# Editing an antibody Fv against a phage tail fiber protein

The target is a phage tail fiber protein from Elioraea sp.

Target sequence: MASNLTTAGATFAMAALAGTYWLGLGTGQNPAGLVGEASTSGTGYARVPVIVTPSGPVGTNDSAATFTGFTVTQGAFTHGGLFTAQTGGECRWVGSLNAAVNIQAGVPITIQPGDLDVEVEVTA

Starting Fv, numbered sequentially along each chain: VH: QVQLQQSGPELVKPGASVKISCKASGYPFTNYPMNWVKQRPGQGLEWIGRIDPGSGNTNYSEKFKGKATLTADKSSSTAYMHLSSLTSVDSAVYFCARISGFSFFPGSLSYWGQGTSVTVSS VL: DILLTQSPAILSVSPGERVSLSCRASQSINVKLHWYQQRTNGSPRPLIKYASILLSGIPSRFSGSGSGTDFTLNINSVESEDIADYFCQQSYSTPLTFGAGTKLELK

This is the structural model for those sequences.
Amino acid sequence: MASNLTTAGATFAMAALAGTYWLGLGTGQNPAGLVGEASTSGTGYARVPVIVTPSGPVGTNDSAATFTGFTVTQGAFTHGGLFTAQTGGECRWVGSLNAAVNIQAGVPITIQPGDLDVEVEVTA
Amino acid sequence: QVQLQQSGPELVKPGASVKISCKASGYPFTNYPMNWVKQRPGQGLEWIGRIDPGSGNTNYSEKFKGKATLTADKSSSTAYMHLSSLTSVDSAVYFCARISGFSFFPGSLSYWGQGTSVTVSS
Amino acid sequence: DILLTQSPAILSVSPGERVSLSCRASQSINVKLHWYQQRTNGSPRPLIKYASILLSGIPSRFSGSGSGTDFTLNINSVESEDIADYFCQQSYSTPLTFGAGTKLELK
């Protein structure tokens, strides 16, 4: 018999987890977090700050977040991770993105308000 | 600012084909799937399918396999839907719509084109 | 395919009234339910994503609630510009599906 998180429980958890994170891009995930993160060495890629604002069991960004400064093209990235720091830290959310994200030299990527959504899953 | 500009109205005969365009601007075209939706008068909305413009990968509703073909041209930031062997049931308004993008689960349709009316008349 | 059933089909109201529109899913879709407004001859306008998240630029008189199979869109005090069709859409699984809509009209 499994225990299950209710909507109220997920809402409480999301409120506790919400806040400022650093968004990274990668090619996979495992229980420890983001796998295959984009290279930072000589590339202009760095994780970008994002504020996760809670609404019920879902968190979303209510302001834009922007990757800038890319100097090389890196391949398609299929996963995102939200970290507690720009480098290192803990990955607190990881998952596959709705679409592959391509890093192209000289081309910024802007995450518009409402484009980044995370959840505490409700299973009951 | 995200904009999706669709091609103009089509009036065609049964058995013909049409190709509808959706030109995207204001965002990096290859980073967001493009969806297509059909609306017949009084019939509500039907999802046709989506295309990932970066890879060319497509996913179709079973009802529209063999009817619709989705393509994208990265150089012009334009998505296309080709509809074949048209009959009266294909008369509808067709929308392109972009998802929210960076969601960790299938997203809402955040930006919509103005629609393209296709009328099939004998 | 996940069926979304909206009720009522037509809702007649006076300005200033509070209204509630229902959307029921044929299976649990967690919170993956989105609401749209469509005025005559217009494109769908996103109102609410993930059951309860109000999109930028949407008036605060709109709100949403629900999870699992039962969802509600509320308009706290209807204004004349709110006269439109309203429909729900699920993103839990493909094919994406839409409700048949609720037509909101003036008495």

Nothing here is measured: all structures and outcomes are computed predictions.

## Trial 1: heavy-chain F102R

The F102R variant's predicted affinity for the target falls sharply. In the starting design, which remains the incumbent, Phe102 of CDR-H3 rests against target Val101, Ile109, Ile111 and Leu116. With arginine, the antibody cannot be placed reliably, plausibly because this hydrophobic patch offers a charge nothing to replace water.

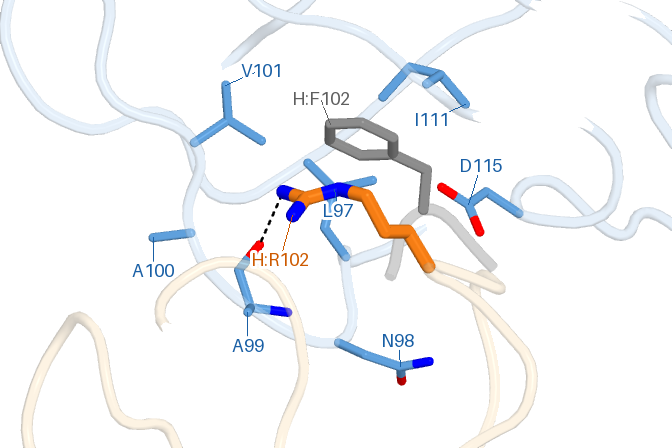
Heavy-chain F102R near target Val101, Ile111 and Asp115, with the old side chain gray, the new one orange and target residues blue. The close-ups each come from a single predicted structure, whose polar contacts are dashed; the text counts only contacts that most of the models share.

## Trial 2: heavy-chain F104K

If F104K goes ahead, the incumbent is expected to remain the better binder. CDR-H3 Phe104 touches target Gly80, Gly95, Leu97 and Val118 and pairs backbones with Asp117. Lysine instead lies along target Ser96, Leu97 and Asn98, its backbone bonded to Ser96. The shift suggests that the original, largely nonpolar site disfavors charge.

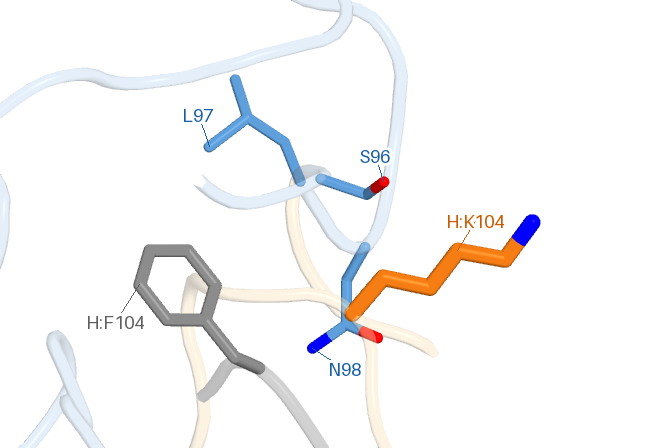
Heavy-chain F104K beside target Ser96, Leu97 and Asn98, with the old binder laid onto the new pose.

## Trial 3: heavy-chain T30H

With T30H, modelled affinity stays about level. CDR-H1 Thr30 only grazes target Ala100 and Asn102, whereas the larger histidine settles against Asn102. The closer contact brings no evident benefit, so threonine stays.

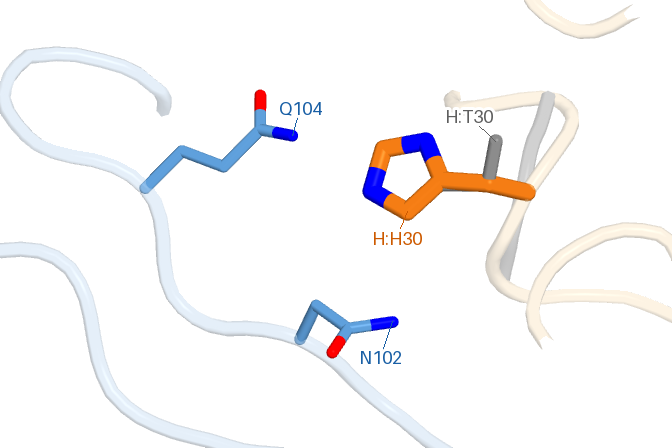
Heavy-chain T30H near target Asn102 and Gln104.

## Trial 4: heavy-chain F102L

The F102L variant is predicted to keep roughly the incumbent's affinity. Leucine preserves contact with target Val101 and Ile111 and the backbone bond to Asp115, while exchanging Ile109 and Leu116 for Leu97. Hydrophobic bulk therefore seems more important here than an aromatic ring. The edit is not adopted.

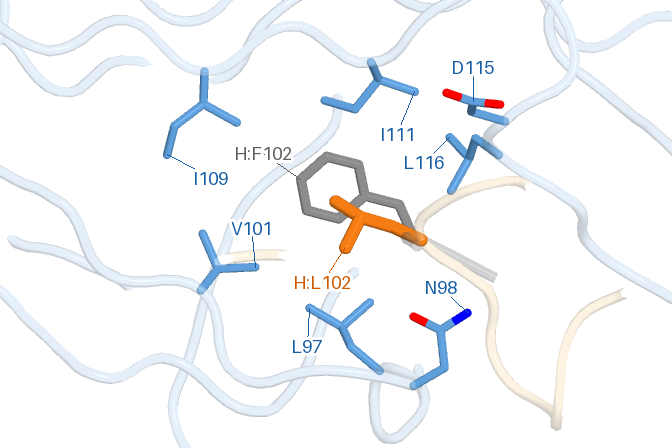
Heavy-chain F102L among target Leu97, Val101, Ile109, Ile111 and Leu116.

## Trial 5: heavy-chain I99E

Swap in I99E and the antibody becomes a stronger predicted binder, and the new incumbent. CDR-H3 Ile99 merely leans on target Asn98, while glutamate hydrogen-bonds to it, probably a better match for a polar residue.

Heavy-chain Ser100 and Phe102 also gain backbone bonds to target Asn98. Target Asp115 acquires a hydrogen bond from heavy-chain Tyr32 but loses its backbone pairing with heavy-chain Phe102.

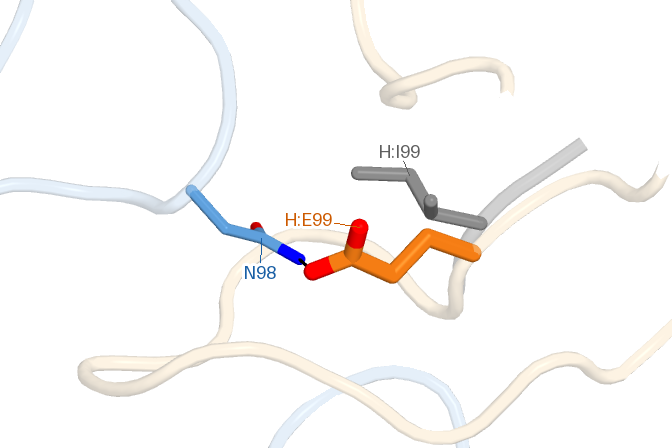
Heavy-chain I99E beside target Asn98.

## Trial 6: heavy-chain P33L/light-chain N30F

The binder with P33L/N30F roughly matches the incumbent in the prediction, and neither edit is kept. In CDR-H1, leucine retains proline's contact with target Ala99 but loses Asn98. In CDR-L1, phenylalanine touches target Pro57 as well as Val122. The edits could be individually neutral or could cancel.

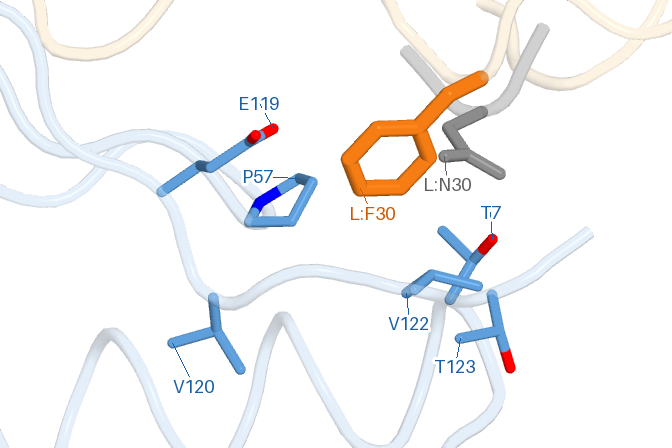
Light-chain N30F near target Pro57 and Val122.

## Trial 7: heavy-chain Y32F/G101D

The Y32F/G101D variant's computed affinity decreases, so the incumbent stands. Without its hydroxyl, CDR-H1 residue 32 no longer hydrogen-bonds to target Asp115. The new CDR-H3 Asp101 bonds to target Asn98 and the Asp117 backbone, but brings its negative charge close to that of Asp117. Heavy-chain Glu99 also loses its bond to target Asn98. Repulsion, lost bonds or both may be responsible.

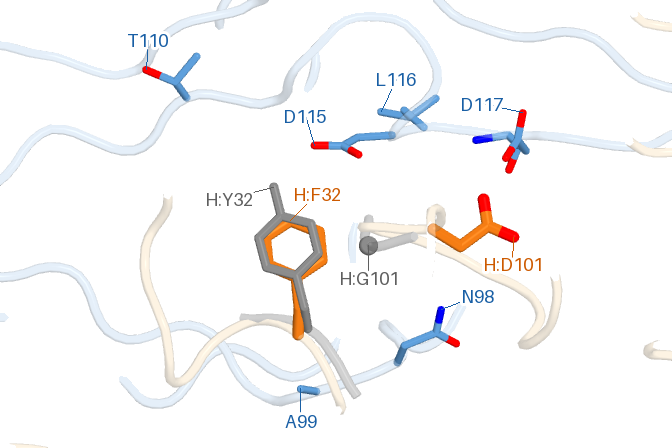
Heavy-chain Y32F/G101D near target Asn98, Asp115 and Asp117.

## Trial 8: heavy-chain N31F/G107N

If N31F/G107N is made, the incumbent remains the better predicted binder. CDR-H1 Phe31 adds target Ile109 to the existing Val101 contact. In CDR-H3, where Gly107 only brushes target Asn98, asparagine bonds to Asp117.

However, hydrogen bonds from heavy-chain Ser103 and Phe104 to the target backbone at Asp115 and Asp117 disappear, as does the bond from light-chain Lys49 to target Thr60. Replacing a flexible glycine may distort the loop, though neither edit is tested alone.

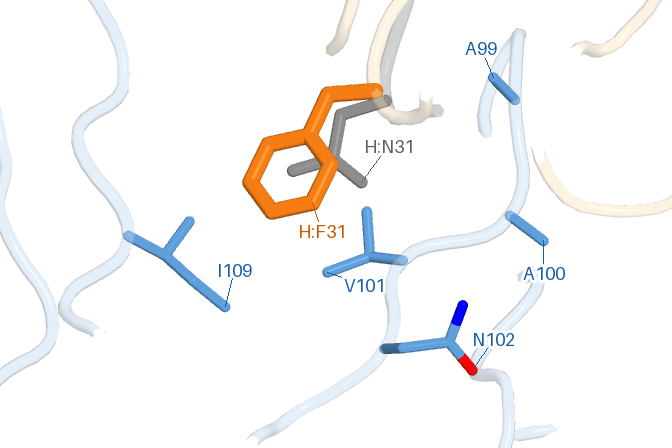
Heavy-chain N31F near target Val101, Asn102 and Ile109.

## Trial 9: heavy-chain F104E

With F104E, affinity is expected to drop, and the edit is discarded. Glutamate gives up phenylalanine's contacts with target Gly80, Trp93, Val94, Leu97 and Val118, and its backbone partner switches from Asp117 to Ser96. Lysine makes the same switch, suggesting that this site disfavors charge of either sign.

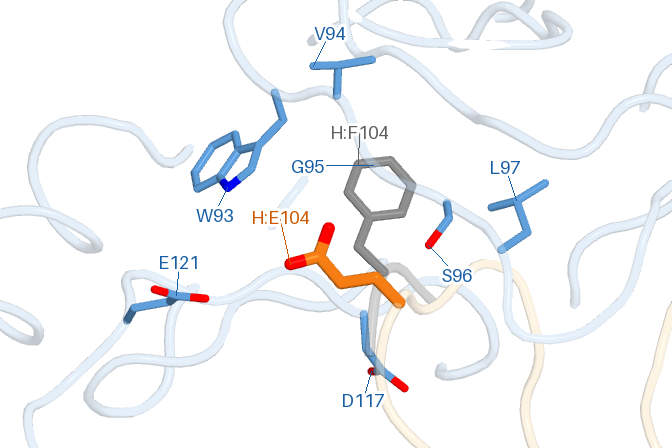
Heavy-chain F104E near target Trp93, Val94, Ser96 and Asp117.

## Trial 10: heavy-chain P28N

The P28N variant is predicted to gain affinity, and the edit joins I99E in the incumbent. CDR-H1 Pro28 has no lasting contact with the target. Asparagine lies against target Ile109 and hydrogen-bonds to the backbone of Pro108 and Thr110. Its amide can both donate and accept hydrogen bonds, which likely suits this accessible stretch of backbone.

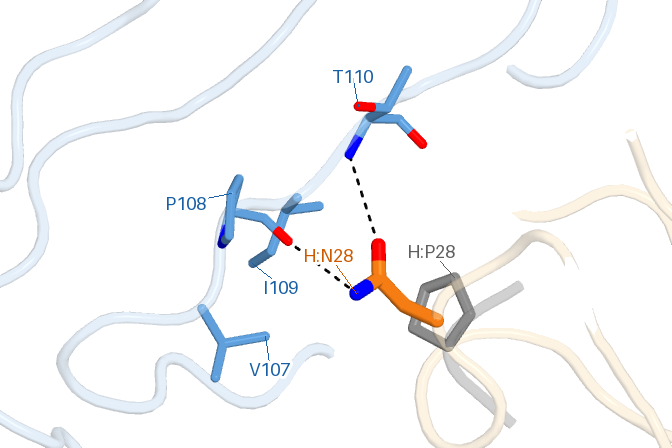
Heavy-chain P28N beside target Pro108, Ile109 and Thr110.

## Trial 11: heavy-chain F102A

Swap in F102A and the modelled binder ends up weaker, so phenylalanine stays. Alanine keeps the backbone bond to target Asn98 and touches Ile111 and Leu116, but no longer reaches Val101 or Ile109. Since leucine is tolerated, a methyl group is probably too small to cover the patch.

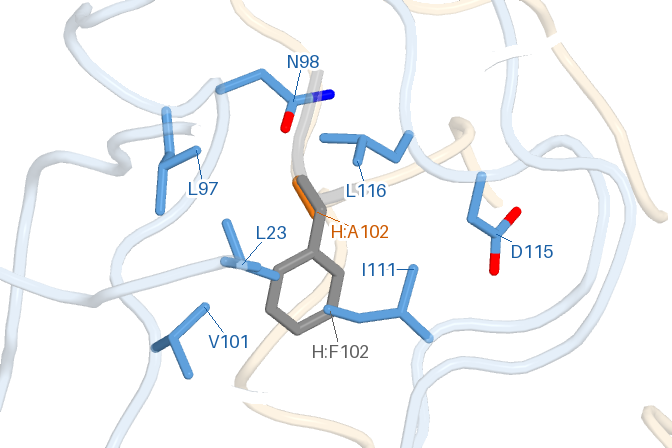
Heavy-chain F102A among target Val101, Ile111 and Leu116.

## Trial 12: heavy-chain D52Y/F102K

The binder with D52Y/F102K falls far short of the incumbent in predicted affinity and is dropped. In the incumbent, CDR-H2 Asp52 touches target Ala99 and bonds to the Ala100 backbone, while heavy-chain Phe102 covers the hydrophobic patch. The variant gives no trustworthy complex to inspect. The resemblance to F102R points toward lysine's charge, but tyrosine may contribute.

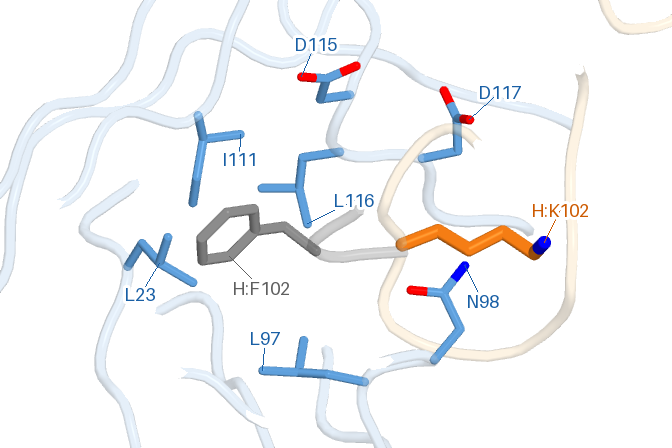
Heavy-chain F102K near target Leu97, Ile111 and Leu116.

## Trial 13: light-chain N30F

The N30F variant's predicted affinity is essentially maintained, and the incumbent is unchanged. Phenylalanine still touches target Val122 and adds Pro57, but forfeits asparagine's hydrogen bond to the Val122 backbone. This looks like an even trade, consistent with trial 6.

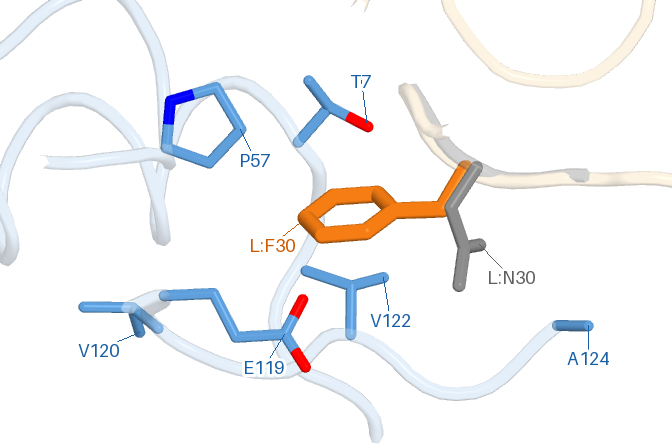
Light-chain N30F near target Pro57, Glu119 and Val122.

## Trial 14: heavy-chain N31Y/F104L

If N31Y/F104L goes ahead, the incumbent is predicted to be outperformed, so both edits are kept. CDR-H1 Tyr31 preserves the contact with target Val101 and the bond to the Asn102 backbone, and adds Ile109. CDR-H3 Leu104 loses target Leu97 but holds Gly80, Trp93, Val94, Gly95, Val118 and the backbone pairing with Asp117.

New backbone pairings link heavy-chain Gly101 to target Asn98, and heavy-chain Phe102 and Ser103 to target Asp115. Meanwhile, heavy-chain Asn28 releases target Pro108 and Ile109, and heavy-chain Glu99 loses its bond to target Asn98. A better-seated CDR-H3 may outweigh these losses, but neither edit can be credited alone.

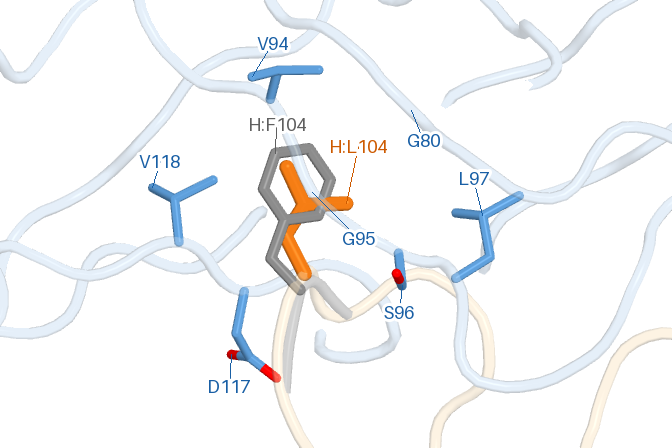
Heavy-chain F104L among target Gly80, Val94, Gly95 and Val118.

## The resulting design

The best design carries heavy-chain P28N/N31Y/I99E/F104L and is predicted to bind far better than the starting Fv.

Final sequence: VH: QVQLQQSGPELVKPGASVKISCKASGYNFTYYPMNWVKQRPGQGLEWIGRIDPGSGNTNYSEKFKGKATLTADKSSSTAYMHLSSLTSVDSAVYFCARESGFSLFPGSLSYWGQGTSVTVSS VL: DILLTQSPAILSVSPGERVSLSCRASQSINVKLHWYQQRTNGSPRPLIKYASILLSGIPSRFSGSGSGTDFTLNINSVESEDIADYFCQQSYSTPLTFGAGTKLELK

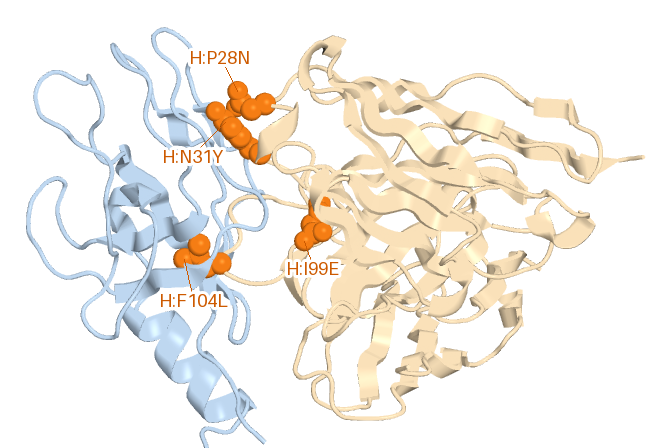
The final complex, with the target pale blue, the binder pale orange and side chains that differ from the start as orange spheres.

## What this target wants from a binder

The predictions favor sizable hydrophobic side chains at heavy-chain positions 102 and 104, the former facing target Val101, Ile111 and Leu116, the latter Trp93, Val94 and Val118. Phenylalanine or leucine serves at either. Around them, the CDR-H3 backbone bonds to target Asn98, Asp115 and Asp117.

Nearby, the predictions favor hydrogen-bonding side chains: heavy-chain Asn28 and Glu99 each help when introduced, although their contacts do not all persist, and Tyr31 is favored together with Leu104. Heavy-chain Tyr32 bonds to target Asp115. Heavy-chain Arg98 and light-chain Lys49 and Lys32 form salt bridges with target Asp115, Asp117 and Glu119, respectively, though no trial tests them.

The predictions argue against charge at heavy-chain 102 or 104 and against a very small side chain at 102. Paired edits more tentatively warn against placing an acid beside target Asp117 or replacing the CDR-H3 glycines. Extra bulk at position 30 of either antibody chain brings no evident gain.